Review of a minibinder against ribosomal protein mL53

The target was mL53, a protein of the large ribosomal subunit, from Dothideomycetes.

Target sequence, possibly one domain of the protein: MRSIAPTSCRRLACLPSSSSSQHPLLPAIMITRFLTDVRVTFNPFSLRSKPARLFLSLIPPNARSDGMKIESKMLPRTSKEPASLALKFKDGKEMNLNLDKMRIPEVMEEVDRHSRQLARKEELNGN

Starting 65-residue minibinder: SDEVIKIPNKVLKELLKGGLKDEKTFKEAKKEIEKIFKEKLSDDDAKWVMKNFITVYRAEFGLPN

The site on the target spanned a loop carrying P44 and F45, helical residues including R53 and L56, strand residues F42 and I70 to M74, and a further loop bearing R77. The binder met it mainly through its third helix, supported by its N-terminal loop and the stretch from F37 to L41.

All structures and outcomes were computed, not measured, with each effect drawn from a comparison of predicted interfaces. Each mutant was built on and compared with the baseline, the best design up to that point. Swaps always refer to the binder, and were carried forward only where stated.

1. D2R and L63V changed loop residues near opposite ends of the binder, where D2 grazed target K73 and L63 grazed target P61. Given these swaps, the model expected essentially unaltered binding. Neither new residue held a contact, and binder W48 lost its hydrogen bonds to target S46 and S49. Those bonds and the two peripheral contacts apparently mattered little in this design.

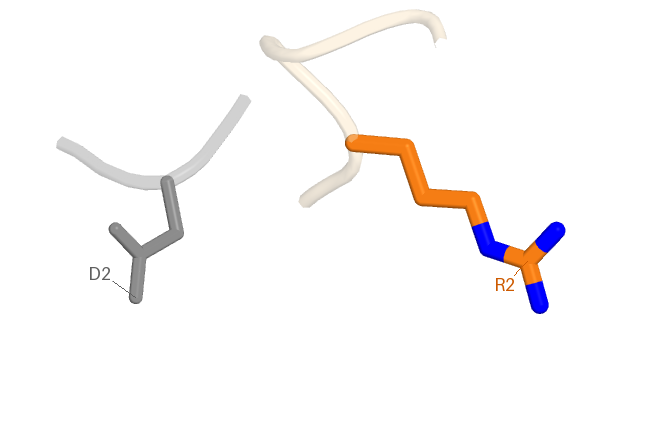
D2R, with the old binder laid onto the new pose; close-ups show old side chains in gray, new ones in orange and target residues in blue, though none is near enough here. Only one of the repeated predictions is pictured each time, with dashes for its possible hydrogen bonds; the discussion ignores those that don't recur across predictions.

2. F37M, L41A and F53L altered three hydrophobic contacts: F37 in the second helix and loop residue L41 lay against target F45, while F53 in the third helix met target M74. For this binder, the set was predicted to hinder binding. The mutant could not be placed reliably on the target. Reduced nonpolar cover over F45 and M74 was a plausible cause, though no swap was isolated.

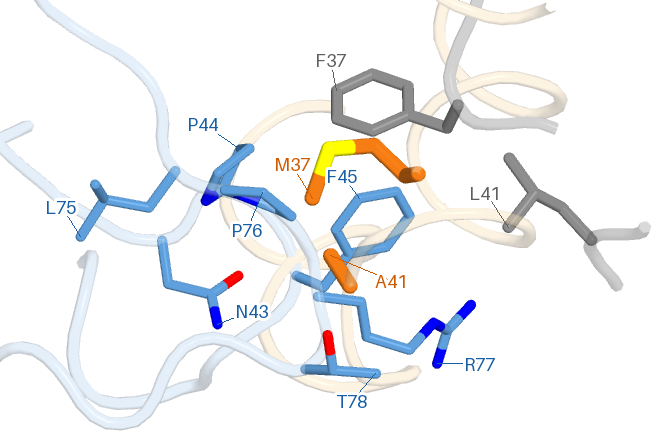
F37M and L41A, laid onto the earlier design's pose, near target P44, F45, P76 and R77.

3. F53Q, V56L and G62E came together. In the third helix, F53 touched target M74 and V56 nestled among target F42, S72 and M74; loop residue G62 skimmed target P61 and R64. The predicted status was diminished affinity versus the baseline. No dependable arrangement emerged, but a polar glutamine or a bulkier leucine may have suited the patch around target M74 poorly.

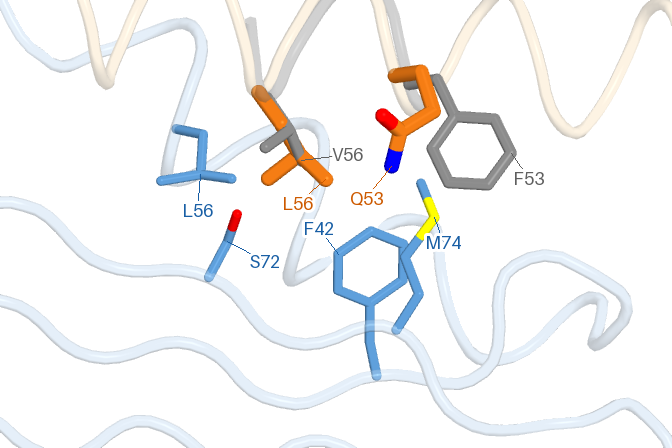
V56L and F53Q beside target F42, L56, S72 and M74.

4. E39R and K51E reversed two charges. Loop residue E39 had formed a salt bridge with target R77, and K51 in the third helix just reached target R53. Taken as a pair, the swaps were predicted to bind the target less tightly than the baseline. The binding geometry became uncertain. Replacing a salt bridge with two facing arginines was the likeliest liability.

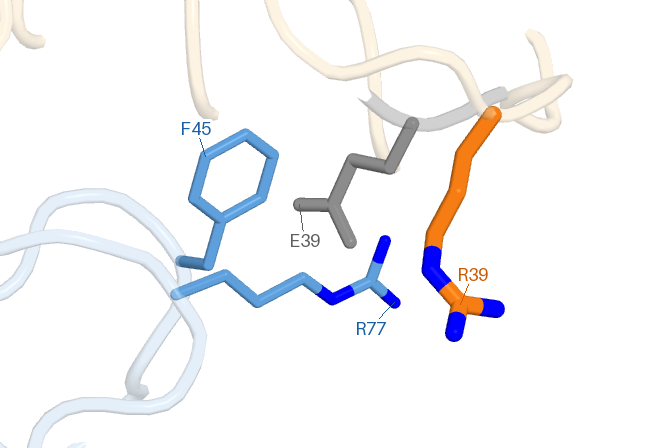
E39R with target F45 and R77.

5. L41M and E60I replaced a loop contact with target F45 and a third-helix glutamate that lay against target I70 and hydrogen-bonded to S72 and R64. Given both swaps, the model expected binding to stay about the same. M41 still covered F45, while I60 kept the I70 contact and the backbone bond to R64. The S72 bonds disappeared, suggesting that they were dispensable or offset by nonpolar packing.

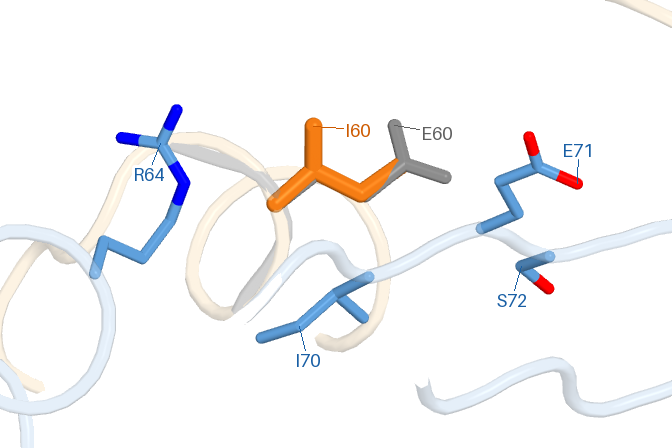
E60I among target R64, I70, E71 and S72.

6. R58K and N65Q were conservative swaps. R58 in the third helix had no lasting target contact, and the terminal N65 brushed target S57. For this binder, the pair was predicted to help binding, and it entered the baseline. Q65 settled against S57, K58 stayed unengaged, and binder V49 lost contact with target P44. Glutamine's extra reach may have helped, although the two swaps were never separated.

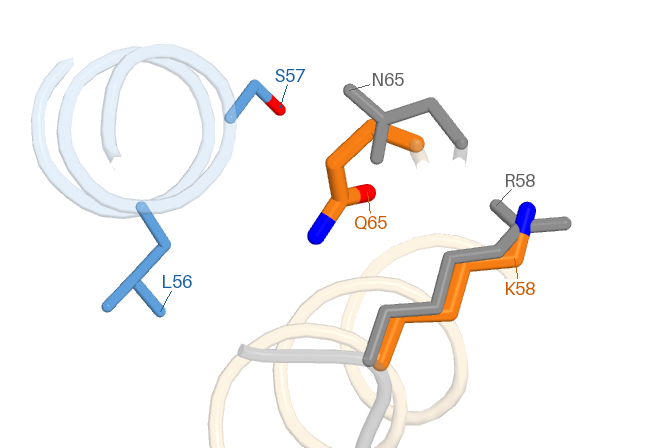
N65Q and R58K with target L56 and S57.

7. K51D and E60W both fell in the third helix. K51 now rested against the similarly charged target R53, while E60 hydrogen-bonded to target S72 and R64. Computed affinity was diminished relative to the baseline, and the model found no convincing placement. Since isoleucine had been tolerated at position 60, tryptophan's bulk seemed a better explanation than lost hydrogen bonds. Aspartate, a poor helix former, could also have contributed.

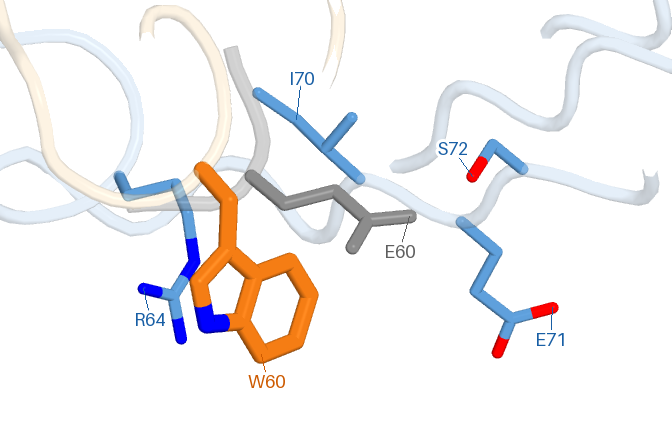
E60W beside target R64, I70, E71 and S72.

8. E39Y and N52L replaced the loop's salt bridge partner for target R77 and a central third-helix asparagine. N52 had touched target F42 and P44, hydrogen-bonding to the P44 backbone, S49 and R53. Taken as a whole, this mutant was predicted to bind far less tightly than the baseline. Its contacts could not be assigned, but leucine cannot reproduce asparagine's side-chain hydrogen bonds and tyrosine lacks glutamate's charge, so two polar anchors were probably lost.

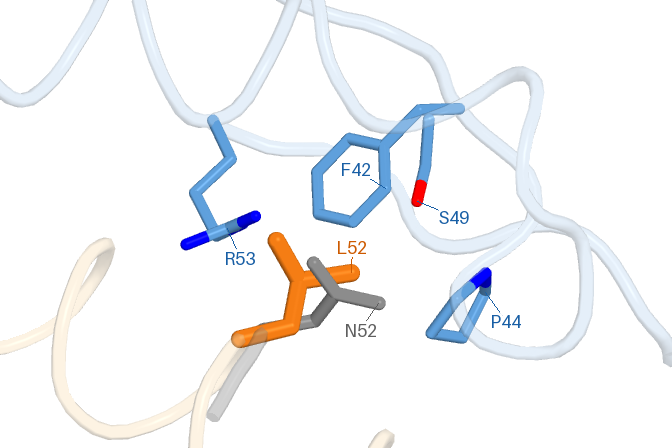
N52L with target F42, P44, S49 and R53.

9. F53R and P64F changed a third-helix ring lying on target P44 and M74, and a tail proline lying on target P61. Given these swaps, the model expected diminished binding, and it gave no trustworthy complex. As with glutamine earlier, a polar group at position 53 may have been ill suited to its nonpolar neighbours, though losing the rigid proline could also have mattered.

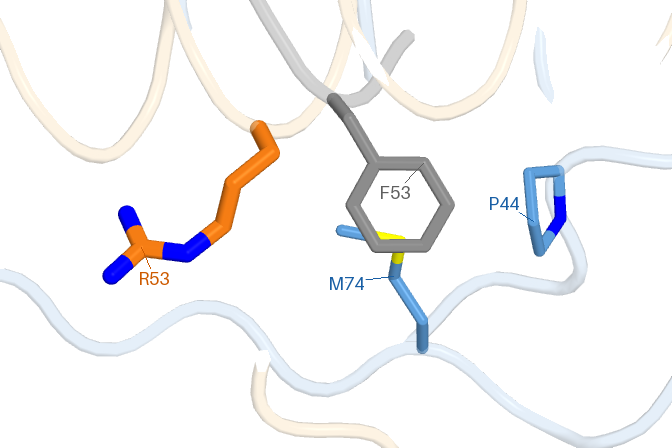
F53R next to target P44 and M74.

10. L20I, E23A and F37Y combined swaps at two residues without steady target contacts, loop L20 and second-helix E23, with one at the ring touching target F45. For this binder, the combination helped predicted binding, and all three were carried forward. Y37 kept F45 and added target P76, while binder V49 regained target P44. Tyrosine bridging two target loops offered a likely explanation, without excluding indirect effects from the other swaps.

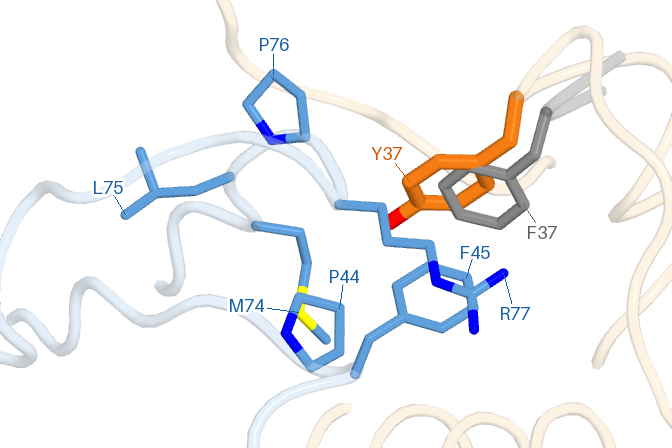
F37Y near target P44, F45, L75 and P76.

11. V4L, A29G and D45Q touched three regions. N-terminal V4 leaned on target K73, A29 in the second helix had no stable target partner, and D45 in the third formed a salt bridge with target R77. The modelled status was diminished affinity versus the baseline. L4 kept K73, but Q45 scarcely reached R77, and binder I5 lost its backbone hydrogen bond to target M74. Either loss, or a helix loosened by glycine, could have been responsible.

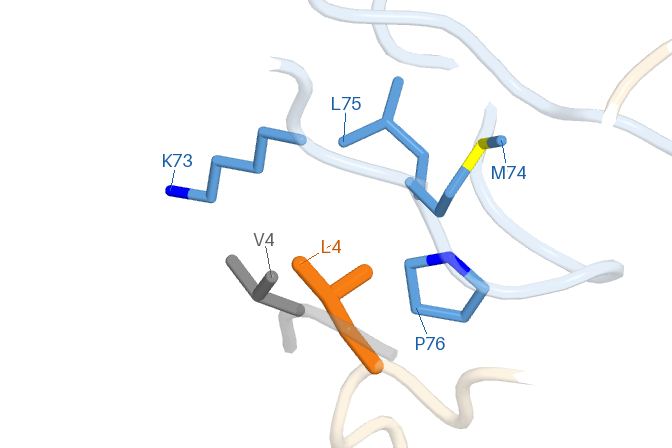
V4L alongside target K73, M74, L75 and P76.

12. W48Y and V56A shrank two third-helix residues. W48 had covered target F45 and L47 and hydrogen-bonded to P44, S46 and S49; V56 had contacted target F42, L56, S72 and M74. Taken together, the swaps gave tighter predicted binding and joined the baseline. Y48 lay along F45, S46 and L47, keeping the S46 backbone bond, while A56 made only glancing contacts. Binder E60 gained target E71, and binder N52 lost its S49 bond. The contacts did not readily explain the gain; smaller side chains perhaps let the helix seat better.

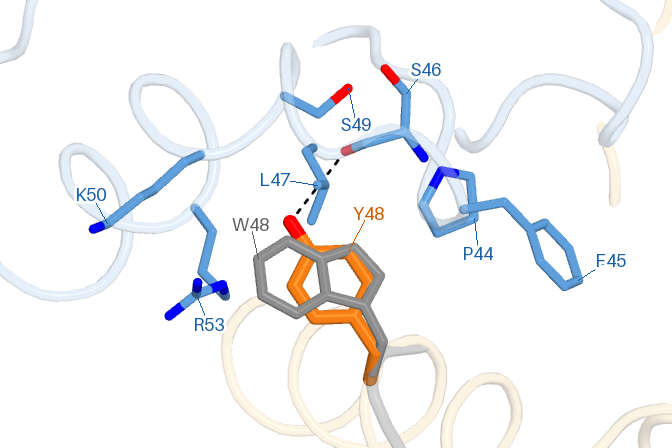
W48Y with target P44, F45, S46, L47 and S49.

13. V4L and D45Q returned without the glycine swap, again replacing a contact with target K73 and a salt bridge to target R77. Given this pair, the model expected roughly unaltered binding. L4 retained K73, and Q45 hardly engaged R77. That salt bridge therefore looked expendable, which cast suspicion on A29G in mutant 11, although the baseline had since changed.

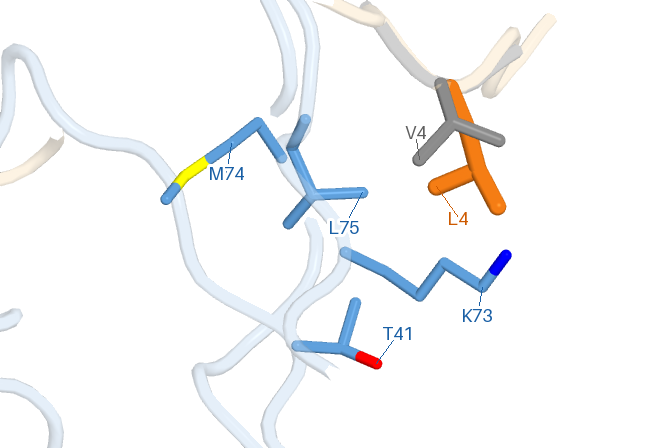
V4L near target T41, K73, M74 and L75.

14. E39H, E60P and G62L altered the loop salt bridge to target R77, the helical glutamate engaging target R64 and I70 to S72, and the loop glycine lightly touching target P61 and R64. For this binder, the set was predicted to hinder binding severely. No reliable bound structure resulted. Proline may have distorted the third helix, mostly neutral histidine probably gave up the salt bridge, and leucine may have crowded the loop.

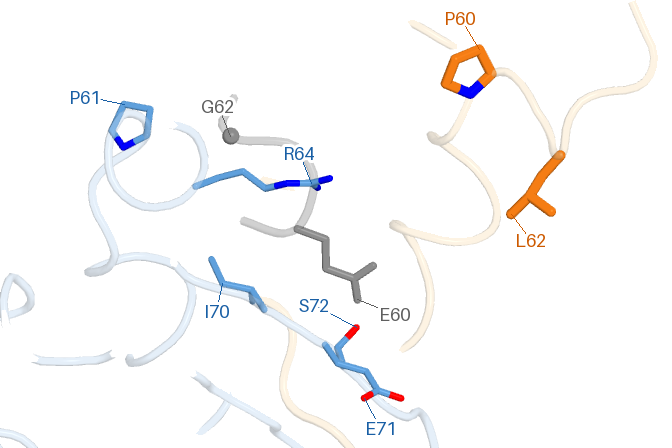
E60P and G62L, laid onto the earlier design's pose, with target P61, R64, I70, E71 and S72.

15. Y37W, E39I and G62L replaced the tyrosine spanning target F45 and P76, the glutamate paired with target R77, and the glycine bordering target P61 and R64. Predicted affinity was greatly diminished versus the baseline, and the binder's position was unresolved. Tryptophan may have been too large, but this mutant also shared both G62L and the loss of E39's charge with the previous one, leaving the cause open.

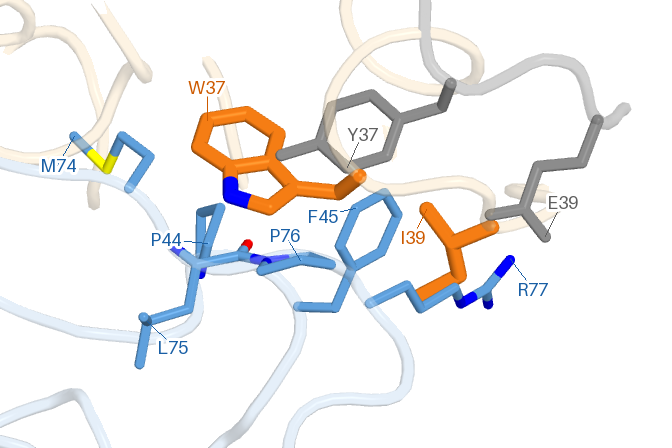
Y37W and E39I, laid onto the earlier design's pose, near target F45, L75, P76 and R77.

16. V4L and K51E changed the N-terminal valine on target K73 and the third-helix lysine pressed against positively charged target R53. Taken as a whole, the mutant was predicted to bind more tightly, and it became the baseline. L4 added target L75, and binder K6 gained a hydrogen bond to the target S72 backbone. Binder Y48 lost its bond to target S46, and binder N52 its packing against R53. E51 held no contact, so any benefit probably came from relieved repulsion. That reading would assign the setbacks of mutants 4 and 7 mainly to E39R and E60W.

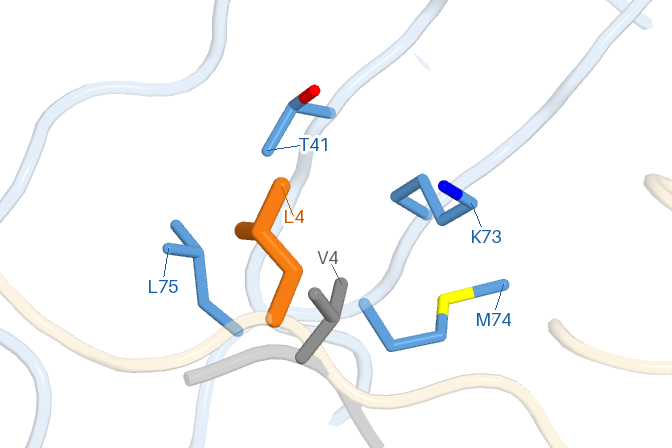
V4L with target T41, K73, M74 and L75.

17. I5V, Y48F and A59K altered the N-terminal loop and third helix. I5 had shared a backbone hydrogen bond with target M74 and touched M74 and P76, Y48 covered target F45 and L47, and A59 met target L56. Given these swaps, the model expected sharply diminished binding, with no credible placement. A long, charged lysine in alanine's nonpolar niche was a natural suspect, though trimming I5 or removing the tyrosine hydroxyl could not be excluded.

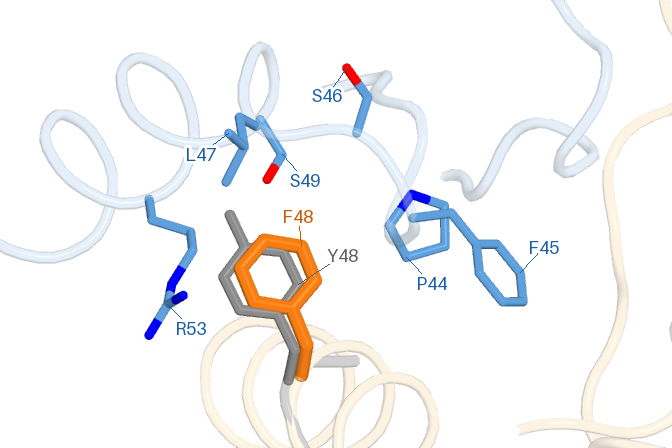
Y48F beside target P44, F45, S46 and L47.

18. D2I and A56L introduced larger nonpolar groups. N-terminal D2 by now touched target P76 and hydrogen-bonded to S79 and, through backbone, E81, despite their like charges; helical A56 only skirted target L56, S72 and M74. For this binder, the pair was predicted to hinder binding greatly. I2 disengaged, while the new leucine contacted target F42, L56, S72 and M74. Binder I5 lost its packing against M74, and binder K6 and Y37 lost hydrogen bonds to the target backbone. Leucine may have wedged the surfaces apart, or losing D2 may have loosened the N-terminus.

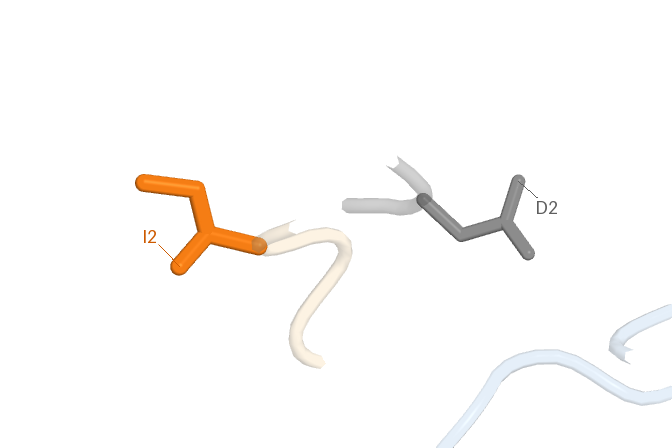
D2I, with the old binder laid onto the new pose and no target residue close enough to draw.

The best design overall was mutant 16, predicted to bind far better than the start and with a confidently modelled interface. It carried V4L, L20I, E23A, F37Y, W48Y, K51E, V56A, R58K and N65Q.

Final sequence: SDELIKIPNKVLKELLKGGIKDAKTFKEAKKEIEKIYKEKLSDDDAKYVMENFITAYKAEFGLPQ

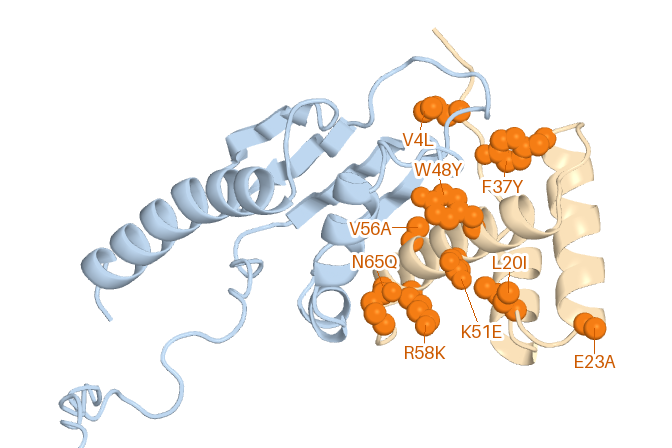
The final complex, with the target in pale blue, the binder in pale orange and side chains that differ from the start as orange spheres.

Because every mutant combined swaps, the preferences at single positions remained inferences. The predictions favored aromatic and nonpolar cover over target P44, F45 and M74, supplied by binder Y37, L41, Y48, V49 and F53, with methionine tolerated at 41. They also favored an N-terminal loop lying along the target strand, with binder L4 and I5 packing there, I5 and K6 bonding to its backbone, and D2 reaching target S79.

Among polar positions, the predictions favored glutamate at binder 39 for target R77, asparagine at 52 for the target P44 backbone and R53, no positive charge at 51, and glutamine at 65 against target S57. Binder position 45 tolerated glutamine and position 60 isoleucine, while small alanines suited 56 and 59. The computed results argued against added bulk at binder 56, 59 or 62, polar residues at 53, proline or tryptophan at 60, glycine at 29, and giving up E39 or N52.